# Minibinder design against 6,7-dimethyl-8-ribityllumazine synthase

The target was 6,7-dimethyl-8-ribityllumazine synthase from green plants (Viridiplantae).

Target sequence: MRVSNVSGASVPQQAQRRQQRRALRVRAEATIRHGAVVAKPDMRFAVVVGRFNDLVTKLLLEGALGAFKSHGANLDNVQVVWVPGSFELPVVAKAMAKSGKFDAVVCIGVVVRGATTHYDAVVSAATSGVLNAGVDTGVPTVFGVLTCDTMEQALDRAGGKVGNKGGEAAITAIETANLLAELRGEGLAAPAWGPAK

Starting binder sequence: SRYARMSRREARRLIRRIRRMLRSGRPSEAEFERLGRATSNFYAKFMVDMIRAGFRVAARAGPKRSRLLRRLARETLRFLLELAESFAR

This is the structural model for those sequences.
């Protein structure tokens, strides 16, 4: 229940019990859950990487692999595949998610306005395709794609002062995979590949 | 195709300029400008812009990142050379 409790009053125990149990200082406390950001060593990850703008996507991939390793993943359980560009990320990501072999999929790509033909079309296809790959399969499919106005902005988000988007995507994959595993283990979420209901 | 429209003459111009730039170690902004003008191929122009950006960011980065960015940018410039060589055959 979302209704906020607003009153707490001290009242004589006898009368207060009858009234205050009914008018009860009801403070519903939600059960709050977060996925762990530390991977179990047996967790398996796929990383799908666009070759277009590979100067930047190589930096993003290095960030993702570094983050997997530093957060407890066994890199022997990380499968890296290369695709031509960001438009091809969804089809491969969904196929890998559907295999049942991965706890999460990370999609890495770079789309820069003016450097990529049909920028809006590629961004739209990659964004909705990656979203739908995760929603349709129940396997986290993380959007680690830079969409930038300049190449310098993309490079700055690939290991520069503002961090590494590929590394951030890897951590998101770990956290989301851990959260779903916990929910499923407690019967609070449908299994992958067949949402109940 | 992304690379479908590069003539042999255009490719040879790119080859000459890229080889000179690879020898220089730190190509200038003017060299990147001339390289971009030497091609009408859409994707080659964007590769030039990406390589140029790599050197620009390297110039303002710390020593480790600067060396990494210059190495990757030079590898990308060498890939563009190999692409131009394939069209010149």
């Amino acid at each position: 229940m979302r209704v906020s409790n607003v009153s707490g009053a001290s009242v004589p125990q006898q009368a207060q019990r009858r009234q205050q149990r009914r008018a009860l200082r009801v403070r519903a406390e939600a059960t709050i859950r977060h996925g762990a950001v530390v991977a179990k060593p047996d967790m398996r990850f796929a990383v799908v990487v666009g070759r277009f703008n590979d100067l930047v996507t190589k930096l993003l991939l290095e960030g993702a692999l570094g983050a997997f390793k530093s957060h407890g993943a066994n890199l022997d359980n990380v499968q890296v595949v290369w695709v031509p560009g960001s438009f091809e990320l969804p089809v491969v990501a969904k196929a890998m998610a559907k295999s049942g072999k991965f706890d999460a999929v990370v999609c890495i790509g770079v789309v820069v306005r003016g450097a990529t033909t049909h920028y809006d079309a590629v961004v739209s296809a990659a964004t909705s395709g990656v979203l739908n790959a995760g929603v349709d399969t129940g396997v986290p499919t993380v959007f680690g794609v830079l969409t930038c106005d300049t190449m310098e902005q993309a490079l700055d988000r690939a290991g520069g002062k503002v961090g590494n988007k590929g590394g951030e995507a890897a951590i998101t994959a770990i956290e989301t995979a851990n959260l779903l595993a916990e929910l499923r283990g407690e019967g609070l979420a449908a299994p992958a590949w067949g949402p109940a209901k | 195709s992304r690379y479908a429209r590069m003539s042999r003459r255009e490719a040879r111009r790119l080859i000459r300029r890229i080889r000179r730039m690879l020898r220089s170690g730190r190509p200038s902004e003017a060299e990147f400008e001339r390289l971009g003008r030497a091609t009408s191929n859409f994707y080659a122009k964007f590769m030039v812009d990406m390589i140029r950006a790599g050197f620009r960011v390297a110039a303002r980065a710390g020593p480790k990142r600067s060396r990494l960015l210059r190495r990757l940018a030079r590898e990308t410039l060498r890939f563009l050379l190999e692409l131009a060589e394939s069209f010149a055959r």

All structures and outcomes here were computed from models of the binding interface rather than measured.

## Step 1: F42M and L72I

The binder's Phe42 rested against target Thr116 and Thr117, and its Leu72 against target Leu55 and Leu59. The calculation disfavored the pair of edits, so the starting sequence remained the working design. The variant had no reliable placement on the target. Both edits kept hydrophobic character, suggesting that shape mattered at one or both sites.

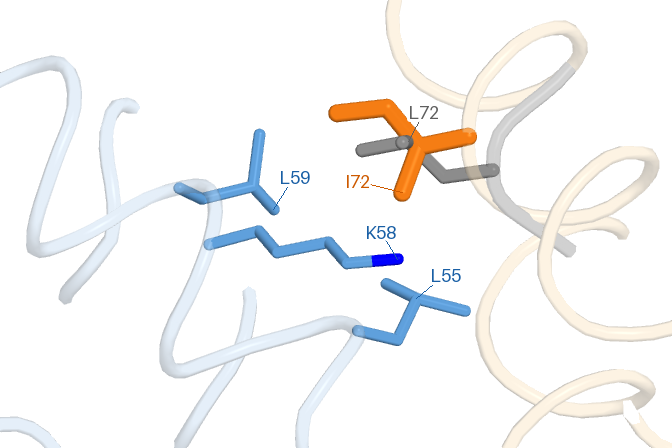
L72I near target Leu55, Lys58 and Leu59, with the old side chain in gray, the new one in orange and target residues in blue. Here and below, any dashes link polar atoms that lie close in one sampled model; the text follows the consensus of the predictions, so the two can differ.

## Step 2: F42Y and Y43A

These edits replaced binder Phe42, beside target Thr116 and Thr117, and binder Tyr43, which leaned on target Phe52. Predicted affinity was essentially unchanged, and neither edit was kept. Tyr42 only grazed target Gly114, Ala43 made no consistent contact, and binder Phe46 lost touch with target Ala115. This aromatic edge of the interface probably contributed little.

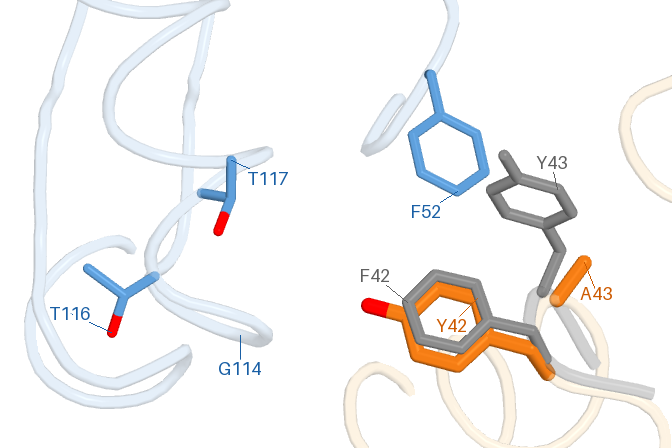
F42Y and Y43A with target Phe52, Gly114, Thr116 and Thr117.

## Step 3: R65S

Binder Arg65, on helix 4, hydrogen-bonded to the backbone of target Leu155, Ala158 and Gly159 and lay against Gly159 and Gly160. With serine there, predicted affinity decreased sharply, and the edit was dropped. No dependable binding arrangement emerged. Serine was probably too short to reach the backbone carbonyls exposed where the target helix gave way to a loop.

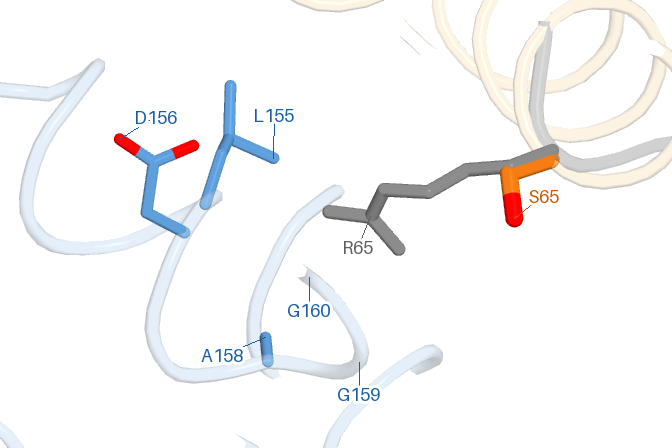
R65S, laid onto the earlier design's pose, with target Leu155, Ala158, Gly159 and Gly160.

## Step 4: R60L and R65Y

Binder Arg60 formed a salt bridge with target Asp156, while binder Arg65 held the backbone around target Gly159. This combination was disfavored by the calculation and set aside. Its position on the target was uncertain. Leucine cannot form a salt bridge and tyrosine lacks arginine's array of hydrogen-bond donors, so either loss could have been responsible.

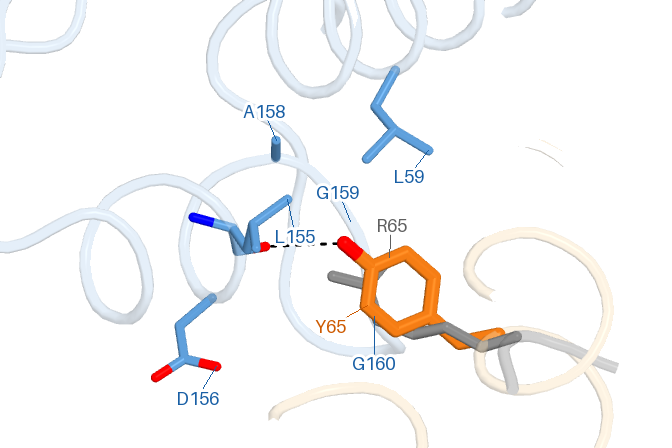
R65Y near target Leu155, Asp156, Ala158, Gly159 and Gly160.

## Step 5: M50E

Binder Met50, on helix 3, was nestled against target Asn53, Leu55 and Met151. Predicted affinity increased with glutamate, and M50E entered the working design.

Glu50 preserved that packing and added hydrogen bonds to target Asn53 and to the backbone of Asp54, Leu55 and Val56. Binder Thr76 also gained a hydrogen bond to target Asp54. These backbone positions began a target helix, where unpaired NH groups suit a negative charge. Capping them likely outweighed any repulsion from the nearby Asp54 side chain.

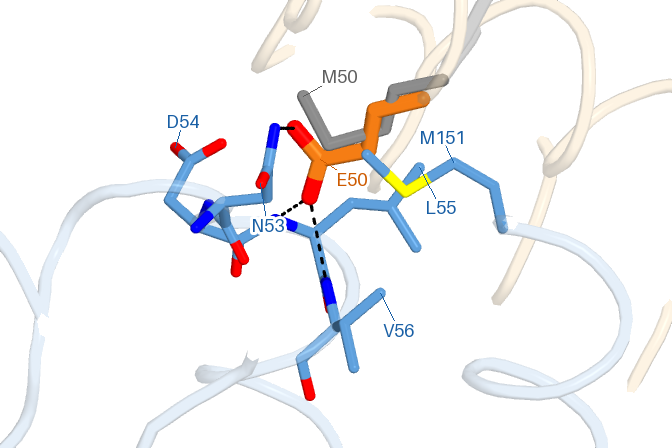
M50E with target Asn53, Asp54, Leu55, Val56 and Met151.

## Step 6: R60Y and L72W

In the working design, binder Arg60 paired with target Glu152 and Asp156, and binder Leu72 touched target Leu55 and Leu59. The calculation strongly disfavored the two aromatic replacements, which were discarded. The model could not place the variant with confidence. Lost charge pairing, crowding by tryptophan, or both might have accounted for this.

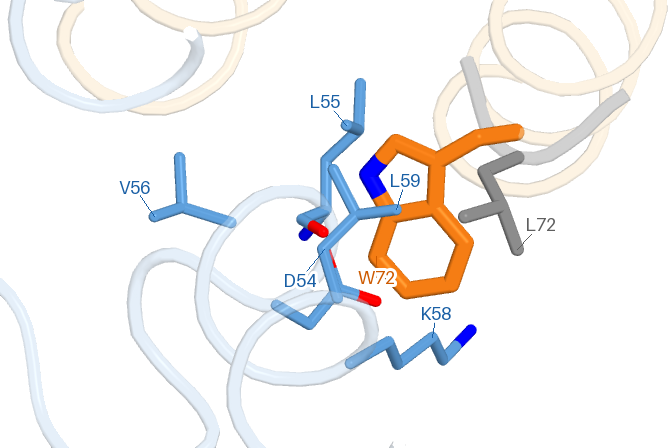
L72W, laid onto the earlier design's pose, near target Leu55, Lys58 and Leu59.

## Step 7: E50Y

Binder Glu50 capped the target helix at Asp54 to Val56, bonded to Asn53 and touched Met151. Tyrosine brought a large decrease in predicted affinity, so glutamate stayed. The variant found no well-defined position. A bulky, neutral ring presumably could not reproduce the carboxylate's hydrogen bonds.

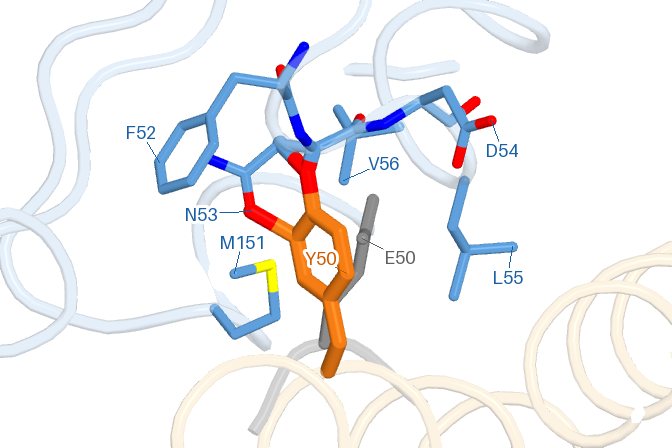
E50Y near target Asn53, Asp54, Leu55, Val56 and Met151.

## Step 8: Y43I and F46E

Binder Tyr43 and Phe46 both contacted target Phe52, and Phe46 also reached target Met151. The calculation had no real preference, and the working design stood. Ile43 made no lasting contact, Glu46 lay against target Phe52 and Ala115, and binder Glu50 lost its bond to the target's Val56 backbone. Neither binder ring appeared essential.

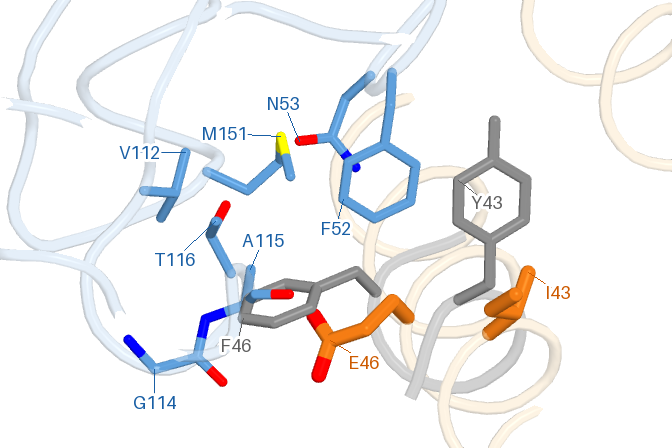
Y43I and F46E near target Phe52, Asn53, Ala115 and Met151.

## Step 9: R65K

Lysine replaced the binder arginine that bonded to the backbone of target Leu155, Ala158 and Gly159. The edit was heavily disfavored by the calculation and was not retained. The binding geometry became uncertain even though the positive charge remained. The site probably depended on arginine's broad, flat guanidinium group, which can span carbonyls that lysine's compact amine cannot.

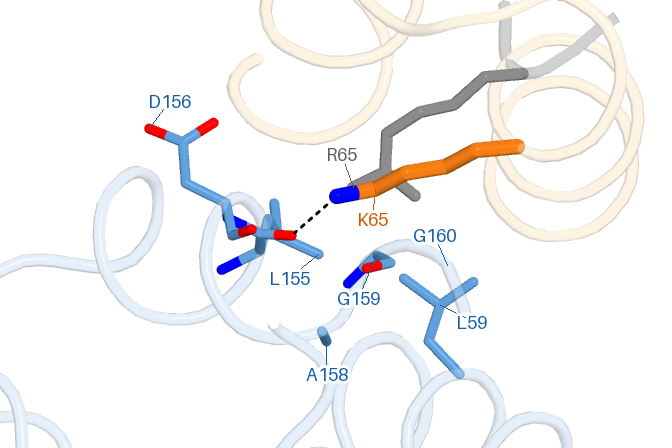
R65K near target Leu155, Ala158, Gly159 and Gly160.

## Step 10: F46S and G54A

Binder Phe46 sat against target Phe52 and Met151, while binder Gly54 only brushed target Leu55 and Leu155. Predicted affinity increased greatly, and both edits joined M50E in the working design.

Ser46 still touched target Phe52 and now hydrogen-bonded to target Asn53, while Ala54 pressed against target Leu55. Binder Phe42 gained contact with target Phe52, and binder Ala53 with target Glu152. The salt bridge from binder Glu75 to target Lys58 disappeared, as did the bond from binder Thr76 to target Asp54.

Serine may have offered a better polar fit, while alanine may have filled a gap and steadied helix 3. Neither edit was tried alone, so the credit belonged to the pair.

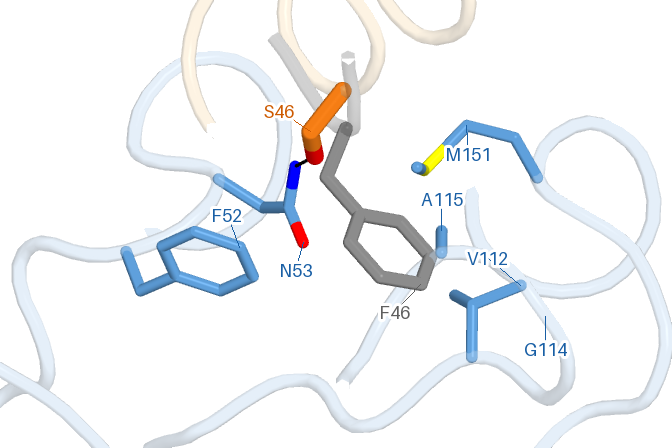
F46S near target Phe52, Asn53 and Met151.

## Step 11: D49Q and E50P

Binder Asp49 skimmed target Met151, next to the helix-capping binder Glu50. Together, the edits decreased predicted affinity and were rejected.

Gln49 stayed marginal, and Pro50 touched target Asn53, Leu55 and Met151 without hydrogen bonding. Binder Tyr43, Ser46 and Arg60 lost their links to target Phe52, Asn53 and Glu152, respectively. The missing cap and proline's tendency to distort helices were plausible causes, though D49Q could not be excluded.

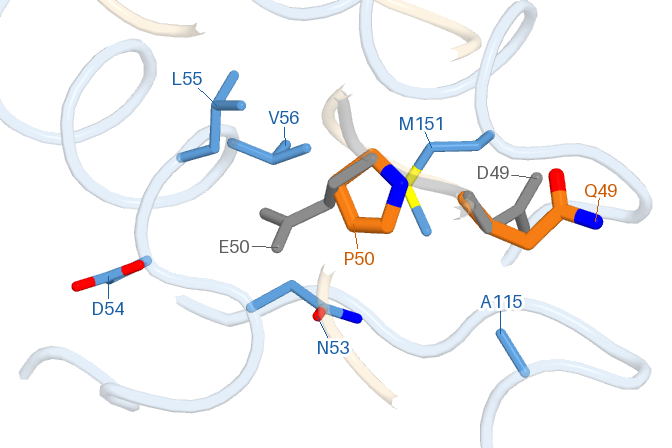
D49Q and E50P near target Asn53, Leu55, Val56 and Met151.

## Step 12: L68R

Binder Leu68, on helix 4, made a hydrophobic contact with target Leu59. Arginine left predicted affinity about level, and leucine was retained. Arg68 traded that contact for a salt bridge with target Glu62, while binder Arg60 lost its bridge to target Glu152. The gains and losses may have roughly cancelled.

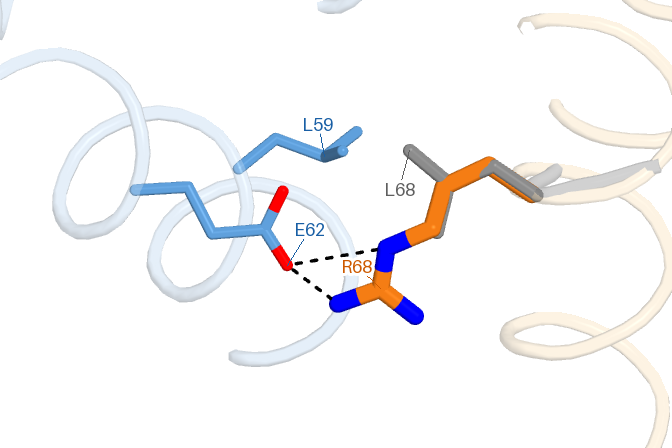
L68R with target Leu59 and Glu62.

## Step 13: E50D

This edit shortened binder Glu50, which bonded to target Asn53 and the backbone of Asp54 to Val56, by one methylene. Predicted affinity decreased steeply, and the edit went no further.

Asp50 kept the bond to target Asn53 and most of the packing, but lost the backbone bonds. Binder Arg56 also lost its packing against target Glu152, and binder Arg60 its bridge to that residue. The charge apparently needed glutamate's length to reach the start of the helix.

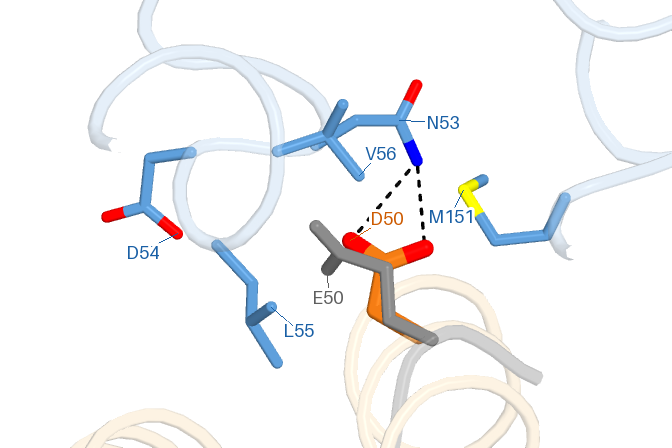
E50D with target Asn53, Asp54, Leu55, Val56 and Met151.

## Step 14: I18V and D49S

Binder Ile18, on helix 1, had no regular contact with the target, and binder Asp49 lay at the fringe of target Met151. The calculation was largely indifferent, and neither edit was carried forward. Val18 and Ser49 stayed just as peripheral, which likely explained the result. Binder Glu50 lost its hydrogen bond to target Asn53 at little apparent cost.

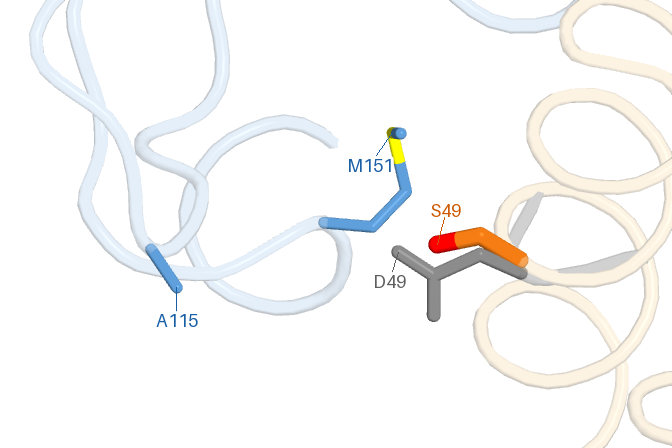
D49S near target Ala115 and Met151.

## Step 15: A53H and R65M

Binder Ala53 fitted against target Met151 and Glu152, and binder Arg65 gripped the backbone at target Leu155, Ala158 and Gly159. The pair was strongly disfavored by the calculation, leaving the working design as it was.

His53 kept alanine's partners, but Met65 merely touched target Gly159, and binder Arg60 came close to the like-charged target Lys161. Losing the backbone bonds was the likeliest cause, given the earlier single edits at position 65, although histidine may have contributed.

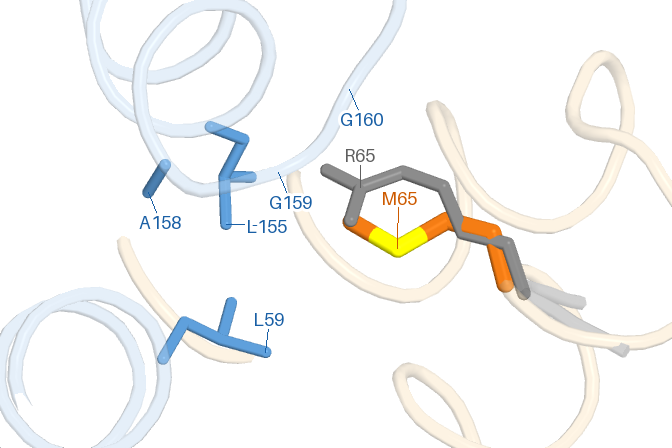
R65M near target Leu155, Ala158, Gly159 and Gly160.

## Step 16: E50W

Binder Glu50 combined its helix cap with packing against target Asn53, Leu55, Val56 and Met151. A large decrease in predicted affinity followed the change to tryptophan, which was not adopted.

Trp50 contacted target Asn53, Val56, Val110, Val112, Met151 and Ala154, and binder Asp49 settled against target Met151. However, position 50 lost its hydrogen bonds, and binder Arg56 and Arg60 lost contacts with target Glu152. The added hydrophobic contact apparently could not replace these interactions.

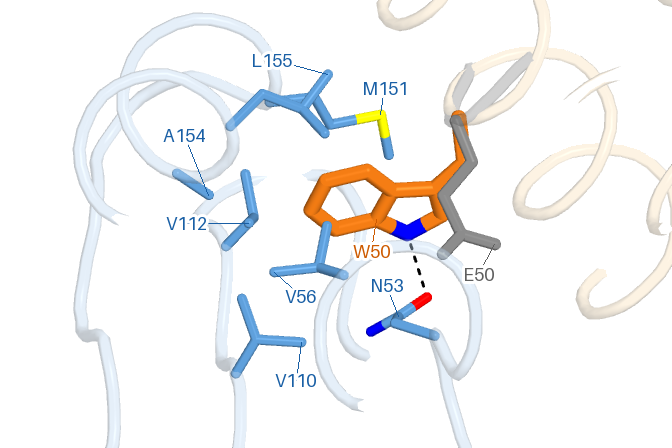
E50W with target Asn53, Val56, Val110, Val112, Met151 and Ala154.

## The final design

The best design came from step 10 and carried F46S, M50E and G54A. The calculation strongly favored it over the start and modelled its interface with confidence.

Final binder sequence: SRYARMSRREARRLIRRIRRMLRSGRPSEAEFERLGRATSNFYAKSMVDEIRAAFRVAARAGPKRSRLLRRLARETLRFLLELAESFAR

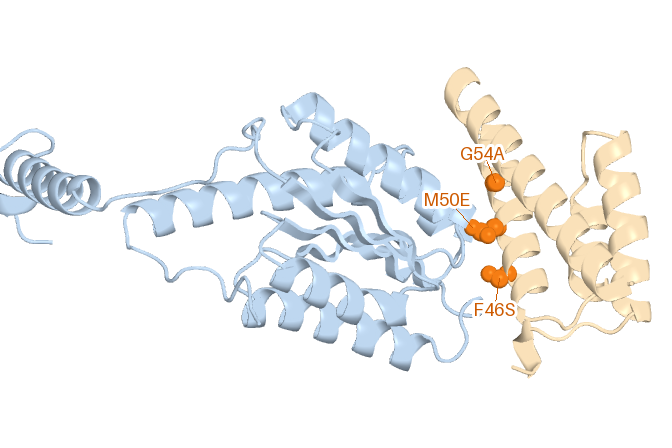
The final complex, with the target in pale blue, the binder in pale orange and the side chains that differ from the start as orange spheres.

## What the predictions favor

The predictions favor a binder that satisfies exposed target backbone with side chains of the right length and shape. Binder position 50 calls for glutamate, capping the start of the target helix at Asp54 to Val56. Position 65 calls for arginine, bonding to the backbone of target Leu155, Ala158 and Gly159.

Small residues on helix 3 were favored as a pair: binder Ser46 beside target Phe52 and Asn53, and binder Ala54 against target Leu55. The modelled interface also used binder Arg56 and Arg60 against the acidic target Glu152 and Asp156, binder Val57 against target Leu155, and binder Leu72 against target Leu55 and Leu59. The individual importance of these four was not isolated. Binder positions 18, 42, 43, 49 and 68 tolerated at least some substitutions with little predicted change.

The predictions argue against aromatic rings at binder position 50 and against replacing Arg65. Even the conservative edits E50D and R65K were strongly disfavored, so matching the charge alone is unlikely to be enough.